A phenylalanine on a loop stood out at this site, beside a stretch of nonpolar helical surface and a second loop offering backbone groups for hydrogen bonds. The target was an AB hydrolase-1 domain-containing protein from Desulfosarcina, and the binder was a 69-residue minibinder. Nothing was measured: all structures and effects on binding were computed.

Target sequence: MQNEGSVRDLKMIYILPGMGANANMYSGPWREITDAKFIDWPKYNGERTISEVAESVIRHYAIMRSDSVAGSSLGGIVSLDIADKLGIRNVYLFGSAVSKSEINPLLRLLSPLSEITPIKFLQAIAGKFENEILTMFSSTETEFIRTMCHALSNWQGYEGDQSIIKRIHGEKDKILSFFGVCKKIKNGGHLIGMTHAIDCIEIISQYSPITI

Starting binder: GRRRRALIRLLRRLLARLRRAIARLRDYQRRARRGETDDEQERNDLLDDVYTTMFFYLVVAAAISGADQ

Co-folded model of the target and the binder:
């Protein structure tokens, strides 16, 4: 094994959630994978940039160079930053972005600063419904959501080795439209990790063995 | 100002759409619990509509907060 400095001898795939979500967005078939770890965002502690969140995640979960990382949406963007910091060579993106230009159409709508109140209002509405994704959104730290919206406006994109990136993207994703070369999920929206888990897992298995 | 008012009108439209999307999802969930449907594509479309509308609501809310400078 190549992982010399840890009690872990096995390489892990750390899979990050989206903004407003947690590890529970990855359910069902995902949980059959024994070398995957689905993470929660660490408790918000004032992080203001993608880089600072990446550092927090690395420290909290002791992610190592020998591991792989993956993520949905914000989690994919943070995964790219983690990979750049640690020299990780295998990254999976689910409905996410690599470059600033991929999110530019949305940046015209973003102000440089956001306030808490509208987010809390939407979380309160979402919290009145019995639905897993809405419950996750309503229970996500409000300040984390606000700050990450600002961090994305200042994100410079990933400029490292493009060959480490395996992109999986919903054909009908209206939040992050991407028409370049990737593995497309037919009829998939933005939340393909939740709605098309089997398809995502099948694609991942084509790039590396996974243990079921 | 005029920009802020336009954004507030957009936010109100997004909220109304979000409420309708959530209602449709709840209706699907009720029908699914009663065994009346198991349409995976309908479930995926309803969930995507809720999430997408919620995301754009947050984006517009952030823009209003900045425009209020």
């Amino acid at each position: 094994m190549q992982n010399e400095g840890s009690v872990r001898d096995l390489k892990m795939i750390y899979i990050l959630p989206g903004m407003g979500a947690n590890a529970n967005m990855y359910s069902g078939p995902w949980r059959e994978i024994t070398d995957a770890k689905f993470i929660d965002w660490p408790k918000y502690n004032g992080e203001r940039t993608i880089s600072e969140v990446a550092e927090s995640v690395i420290r909290h979960y002791a992610i190592m160079r020998s591991d792989s990382v993956a993520g949905s949406s914000l989690g994919g963007i943070v995964s790219l930053d983690i990979a750049d910091k640690l020299g990780i060579r295998n990254v999976y993106l689910f409905g996410s972005a690599v470059s600033k230009s991929e999110i530019n159409p949305l940046l015209r709508l973003l102000s440089p600063l956001s306030e808490i109140t509208p987010i809390k209002f939407l979380q309160a509405i979402a919290g009145k419904f019995e639905n897993e994704i809405l419950t996750m959104f309503s229970s996500t730290e409000t300040e984390f959501i606000r700050t990450m919206c600002h961090a994305l406006s200042n994100w410079q994109g990933y400029e490292g080795d493009q060959s480490i990136i395996k992109r999986i993207h919903g054909e009908k994703d209206k939040i992050l439209s991407f028409f370049g070369v990737c593995k497309k999920i037919k009829n998939g929206g933005h939340l393909i990790g939740m709605t098309h888990a089997i398809d995502c897992i099948e694609i991942i298995s084509q790039y590396s063995p996974i243990t079921i | 100002g005029r920009r802020r008012r336009a954004l507030i009108r957009l936010l109100r439209r997004l909220l109304a759409r979000l409420r309708r999307a959530i209602a449709r999802l709840r209706d699907y969930q009720r029908r699914a619990r009663r065994g009346e449907t198991d349409d995976e594509q309908e479930r995926n479309d309803l969930l995507d509509d809720v999430y997408t509308t919620m995301f754009f609501y947050l984006v517009v809310a952030a823009a209003i907060s900045g425009a209020d400078q």

At the start, the binder's first helix lay against that phenylalanine, Phe129. Its second helix made most of the contacts, running from the target's His190 loop past Leu134 and Leu122 to Ser114. Each design was built from the current lead, initially this starting binder.

The first design combined F55L and Y57W, which probably left the binder holding the target about as tightly. In a shifted pose, the smaller Leu55 kept the target's Ile175 but lost Leu106, while Trp57 added the target's Ile125 to its contact with Leu122. Gains and losses may have cancelled, and the current lead stayed.

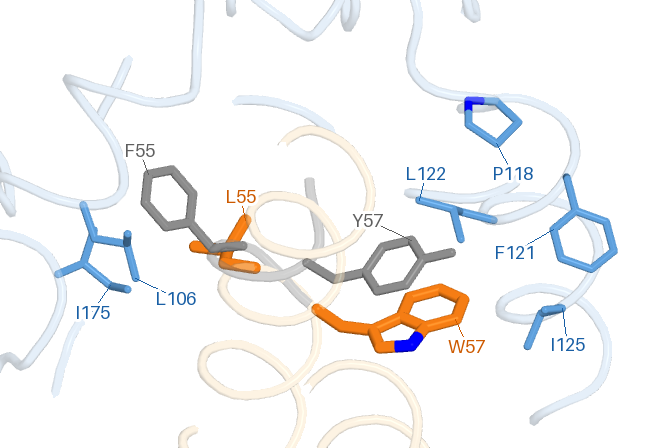
F55L and Y57W with target Leu106, Leu122, Ile125 and Ile175; in close-ups, old side chains are gray, new ones orange and target residues blue. Throughout, dashed lines are the polar contacts of just the one model drawn; the text counts only contacts that most of the models share.

Given S65T, the design was expected to roughly equal the current lead. The binder's Ser65 had touched the target's Ser114 and Glu115 and hydrogen-bonded to the Glu115 backbone. Threonine rested against Ile116 instead, apparently an even trade of polar for nonpolar contact.

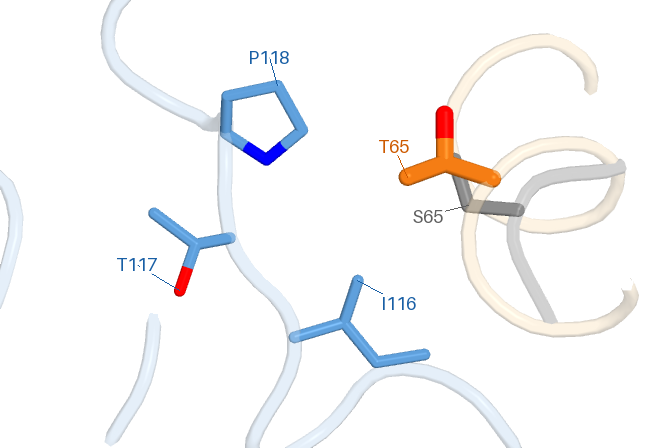
S65T with target Ile116, Thr117 and Pro118, the old binder laid onto the new pose.

Q41K with G66S did essentially nothing to predicted binding. Lys41 gave up the glutamine's faint contact with the target's Asn187, and Ser66 only grazed the target's Pro112. Both positions seemed peripheral.

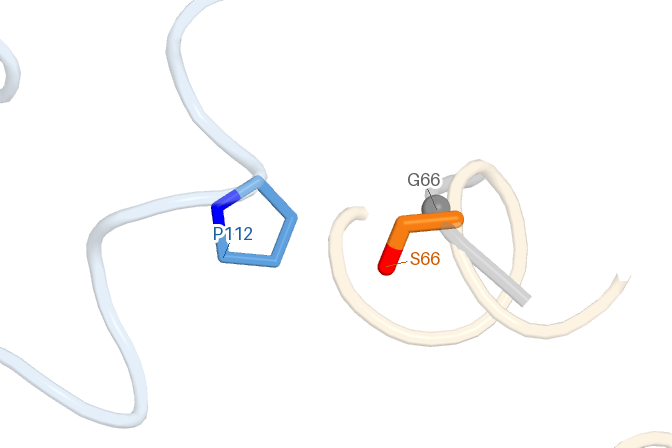
G66S with target Pro112, the old binder laid onto the new pose.

With T52L and G66V, predicted affinity decreased, although the complex could not be placed with confidence. Previously, the binder's Thr52 had just brushed the target's Lys174 and Ile175, and Gly66 had made no lasting contact. Neither replacement could be blamed individually.

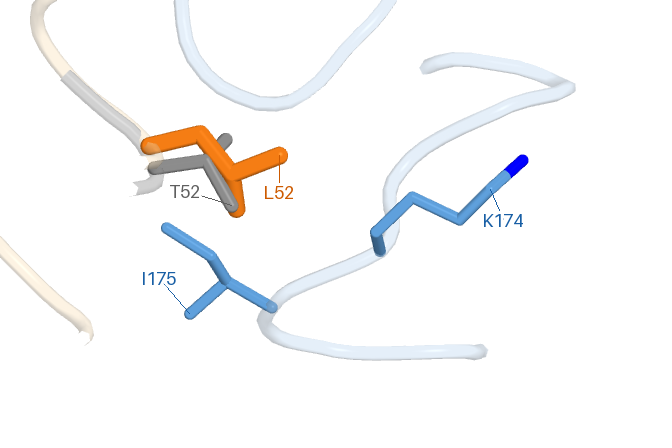
T52L with target Lys174 and Ile175.

R26A came next, and the computed verdict was a large gain. Position 26, in the binder's first helix, touched the target's Phe129 both before and after, but the binder's Gln29 now hydrogen-bonded to the target's Asn131 and the backbone of Glu130. Removing a long, charged side chain may have let the helix settle against this loop. The design became the current lead.

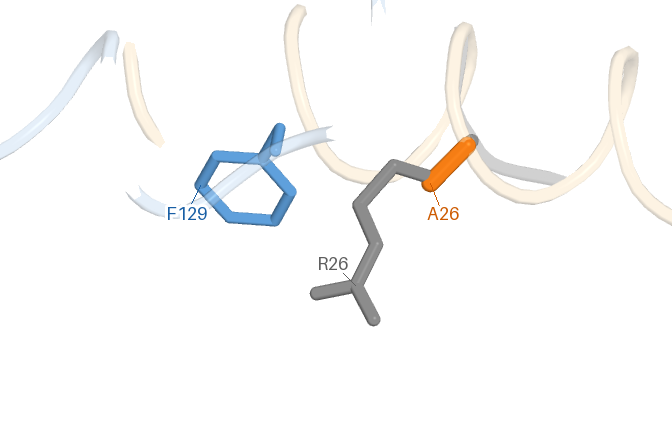
R26A with target Phe129.

For T52F, the modelled effect was detrimental. The ring made fuller contact with the target's Lys174 and Ile175 than threonine had. However, the binder's Asp48 lost its hydrogen bond to the target's His190 backbone, and its Val50 lost the target's Leu134. Bulk here probably disturbed neighbouring contacts, which would also fit the earlier leucine design.

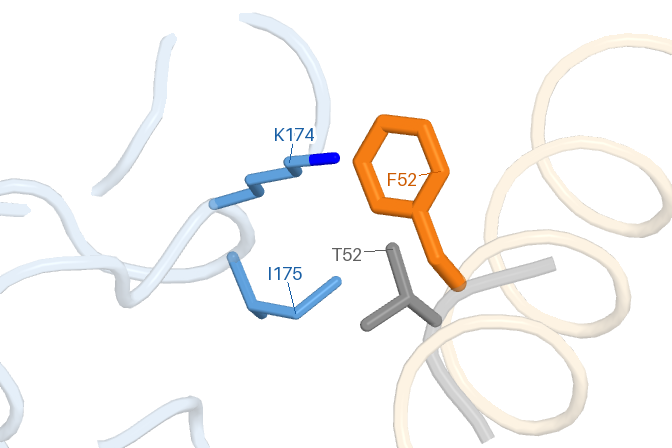
T52F with target Lys174 and Ile175.

N44T probably left binding just as tight. Threonine kept the asparagine's contact with the target's Thr195 and added His196, but this edge of the site seemed content with either small polar residue.

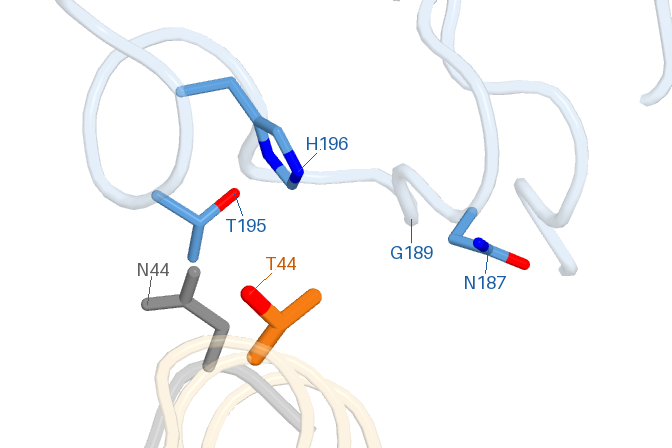
N44T with target Thr195 and His196.

Given M54P, the design was expected to fall far short of the current lead. Methionine had lain against the target's Leu122, Leu134 and Phe137, whereas proline only skimmed Leu122 and Phe137. The binder's Tyr51 also lost the target's Ile175. Proline lacks the backbone NH that a helix needs, so it likely strained the second helix as well as leaving a nonpolar patch unfilled.

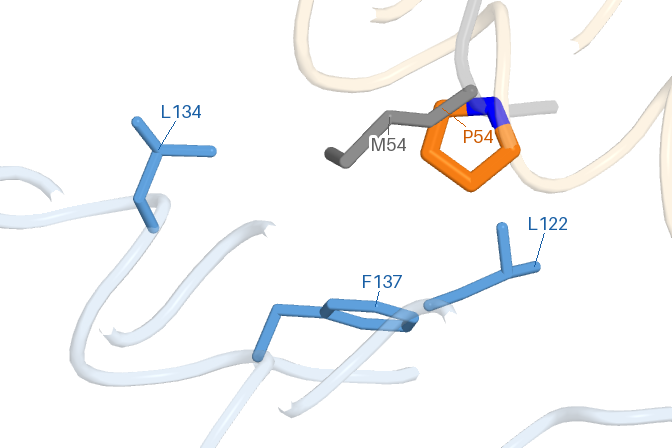
M54P with target Leu122, Leu134 and Phe137.

A63L made essentially no difference to predicted binding. Leucine turned a glancing contact with the target's Leu109 into a full one, but covering more of that residue apparently offered little.

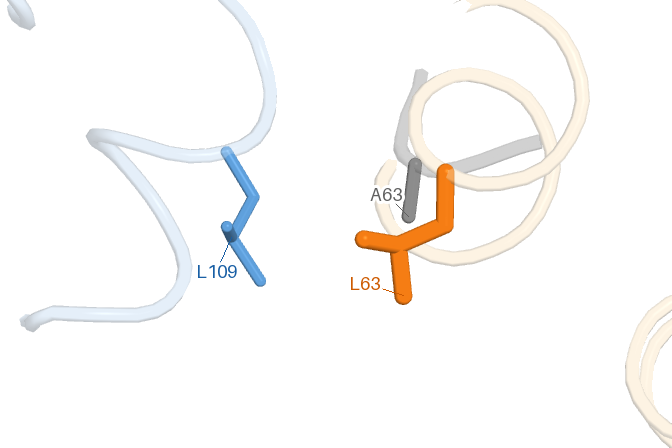
A63L with target Leu109.

With Y51M, predicted affinity was maintained. Methionine kept the target's Ile133 and Leu191, while giving up the tyrosine's contacts with Ile175 and His190 and its hydrogen bond to the Met19 backbone. The contacts did not explain why so much could go at so little cost.

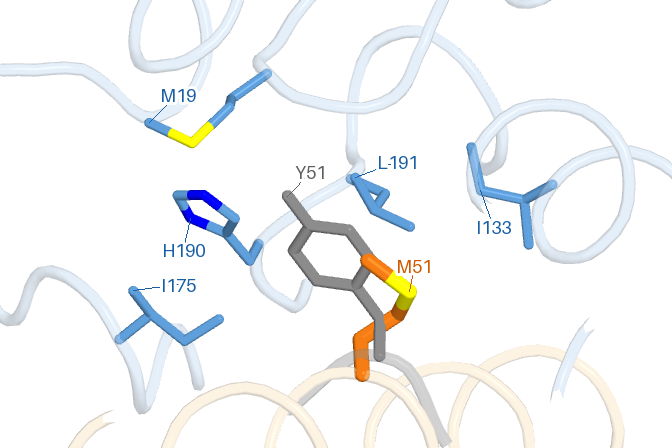
Y51M with target Met19, Ile133, Ile175, His190 and Leu191.

Q41E and V59I together drew a neutral computed verdict. Glu41 hydrogen-bonded to the target's Asn187, which glutamine had merely touched. Ile59 met the target's Leu106 and Leu110 in place of Leu109, exchanging one nonpolar contact surface for another. The R26A design remained the current lead.

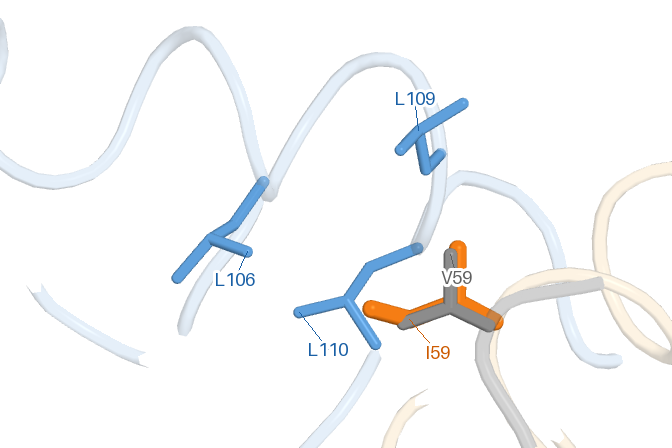
V59I with target Leu106, Leu109 and Leu110.

F56Q was predicted to be strongly detrimental, with no reliable pose to inspect. The binder's Phe56 had hardly reached the target's Lys174, so direct contact did not account for the result. The ring may have supported the binder's own fold.

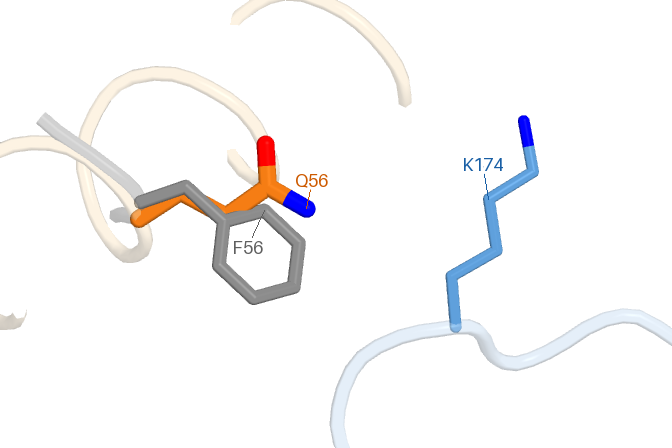
F56Q with target Lys174.

D48E probably left the binder holding the target more tightly. Aspartate had touched the target's Gly189 and hydrogen-bonded to the His190 backbone. Glutamate, one methylene longer, lay along Gly189, His190 and Leu191 and bonded to the backbones of the latter two. The extra reach seemed to suit a loop whose backbone NH groups could hold a carboxylate. This design, retaining R26A, became the current lead.

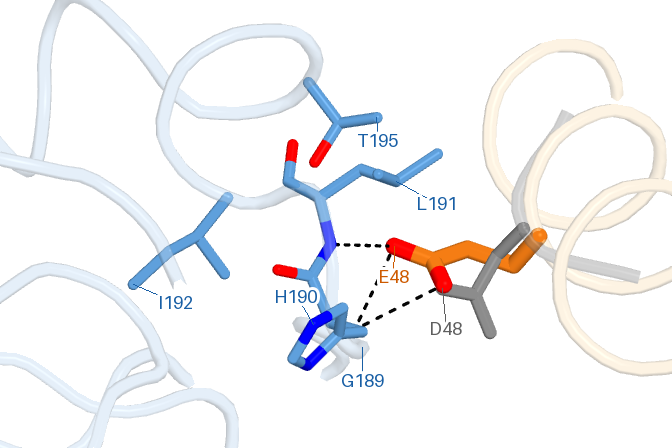
D48E with target Gly189, His190 and Leu191.

Given E48T and L58W, the design was expected to trail the current lead by a wide margin. The short Thr48 lost both hydrogen bonds to the target loop. Trp58 kept the target's Leu122 but exchanged Pro118 and Ile119 for Leu113 and Ile145. The pose shifted, and the binder's Gln29 lost its hydrogen bonds. Either replacement could have contributed.

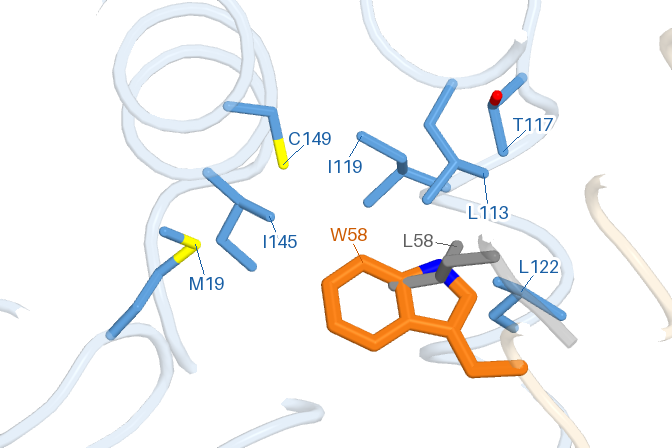
L58W with target Leu113, Ile119, Leu122 and Ile145.

E48D with Y57R greatly reduced predicted binding. Returning to aspartate surrendered the bond to the target's Leu191 backbone. Arg57 kept the target's Leu122 but lost Phe121, and the binder's Gln29 bonds disappeared. The earlier comparison of aspartate and glutamate suggested that position 48 explained part of the loss; a charge beside nonpolar residues may have added to it.

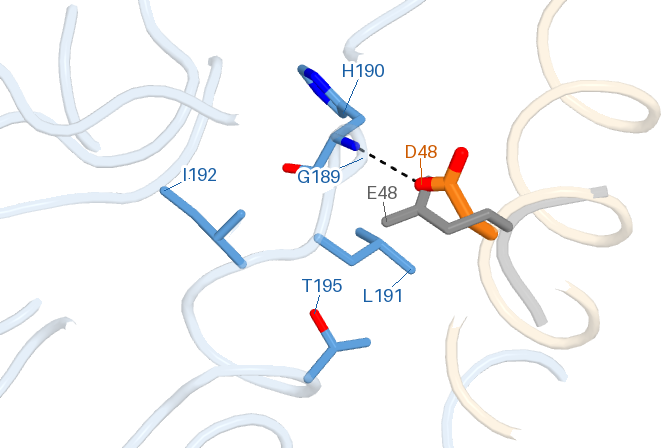
E48D with target Gly189, His190 and Leu191.

With Q29N and V59T, predicted affinity fell sharply. The shorter Asn29 made no stable contact, losing the target's Phe129 and the bonds to Glu130 and Asn131. Thr59, a polar counterpart of valine, kept the target's Leu109 but lost Leu106 and Leu110. Both replacements thinned the interface, and their effects could not be separated.

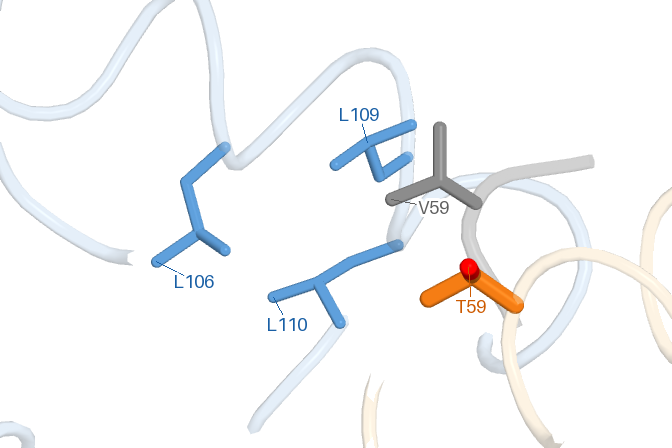
V59T with target Leu106, Leu109 and Leu110.

For M54F with A62M, the computed verdict was a gain. Phe54 kept the target's Leu134 and Phe137 and added Ala126. Met62 reached the target's Ser114, Thr117 and Cys149, where alanine had touched Leu110 and Leu113. The pose shifted, bringing the binder's Leu15, Leu18 and Arg19 against the target's Phe129 while Gln29 lost its hydrogen bonds. Fuller nonpolar contact probably outweighed that loss, though neither replacement was tested alone. Both were carried into the current lead.

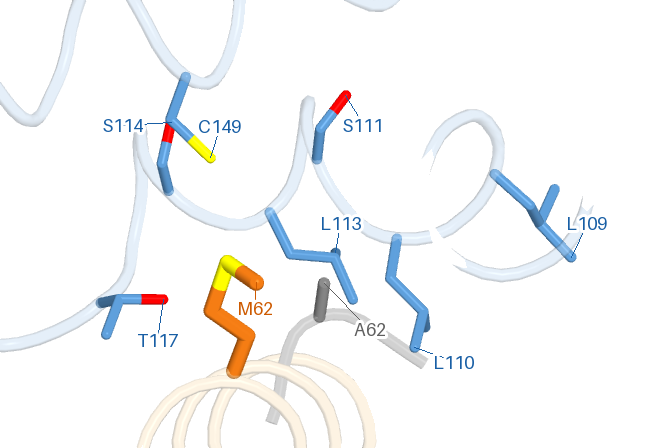
A62M with target Leu110, Leu113, Ser114, Thr117 and Cys149.

The modelled effect of F55K was strongly detrimental. Lysine kept the target's Ile175 but lost Leu107. The binder's Glu48 also lost a bond to the target's Gly189 backbone, and its Met62 lost the target's Ser114 and Cys149. Since leucine had been tolerated here alongside Y57W, charge on a nonpolar surface was a likelier cause than the missing ring.

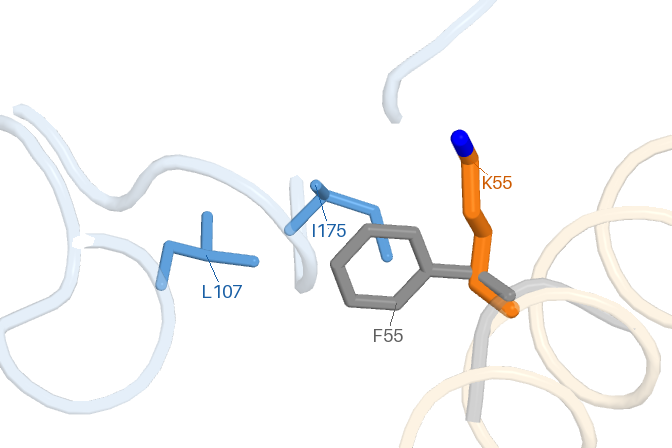
F55K with target Leu107 and Ile175.

The best design overall carried R26A, D48E, M54F and A62M. It was predicted to bind far better than the starting binder, with a confidently modelled interface.

Final binder: GRRRRALIRLLRRLLARLRRAIARLADYQRRARRGETDDEQERNDLLEDVYTTFFFYLVVAMAISGADQ

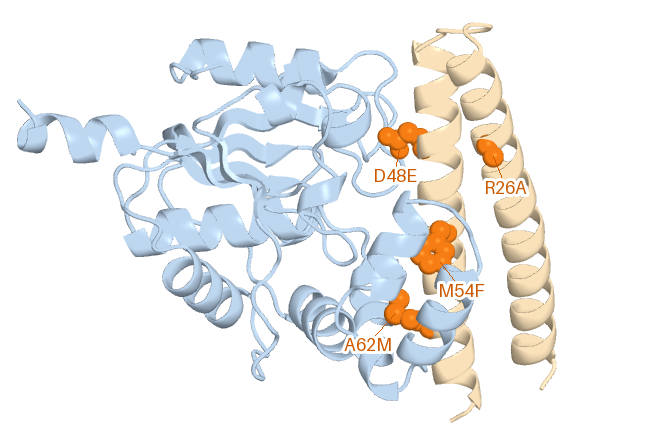
The final complex, with the target pale blue, the binder pale orange and side chains differing from the start as orange spheres.

The predictions favored a largely nonpolar second helix with a polar anchor. That anchor was binder Glu48, long enough to bond to the target backbone from Gly189 to Leu191. In the middle, binder positions 54 and 55 suited large hydrophobic side chains, facing the target's Leu134 and Phe137 and its Leu107 and Ile175, respectively. Phe54 was favored together with Met62, which reached toward the target's Cys149. Binder position 51 accepted tyrosine or methionine, and the best design kept Tyr57, Leu58 and Val59 against target leucines. On the first helix, the predictions preferred alanine to arginine at 26, with Leu15, Leu18, Arg19 and Ile22 gathered around the target's Phe129.

They disfavored proline at binder position 54, lysine at 55, glutamine at 56, bulk at 52 and shorter side chains at 48. The replacements tried at 41, 44, 63 and 65 offered no predicted benefit.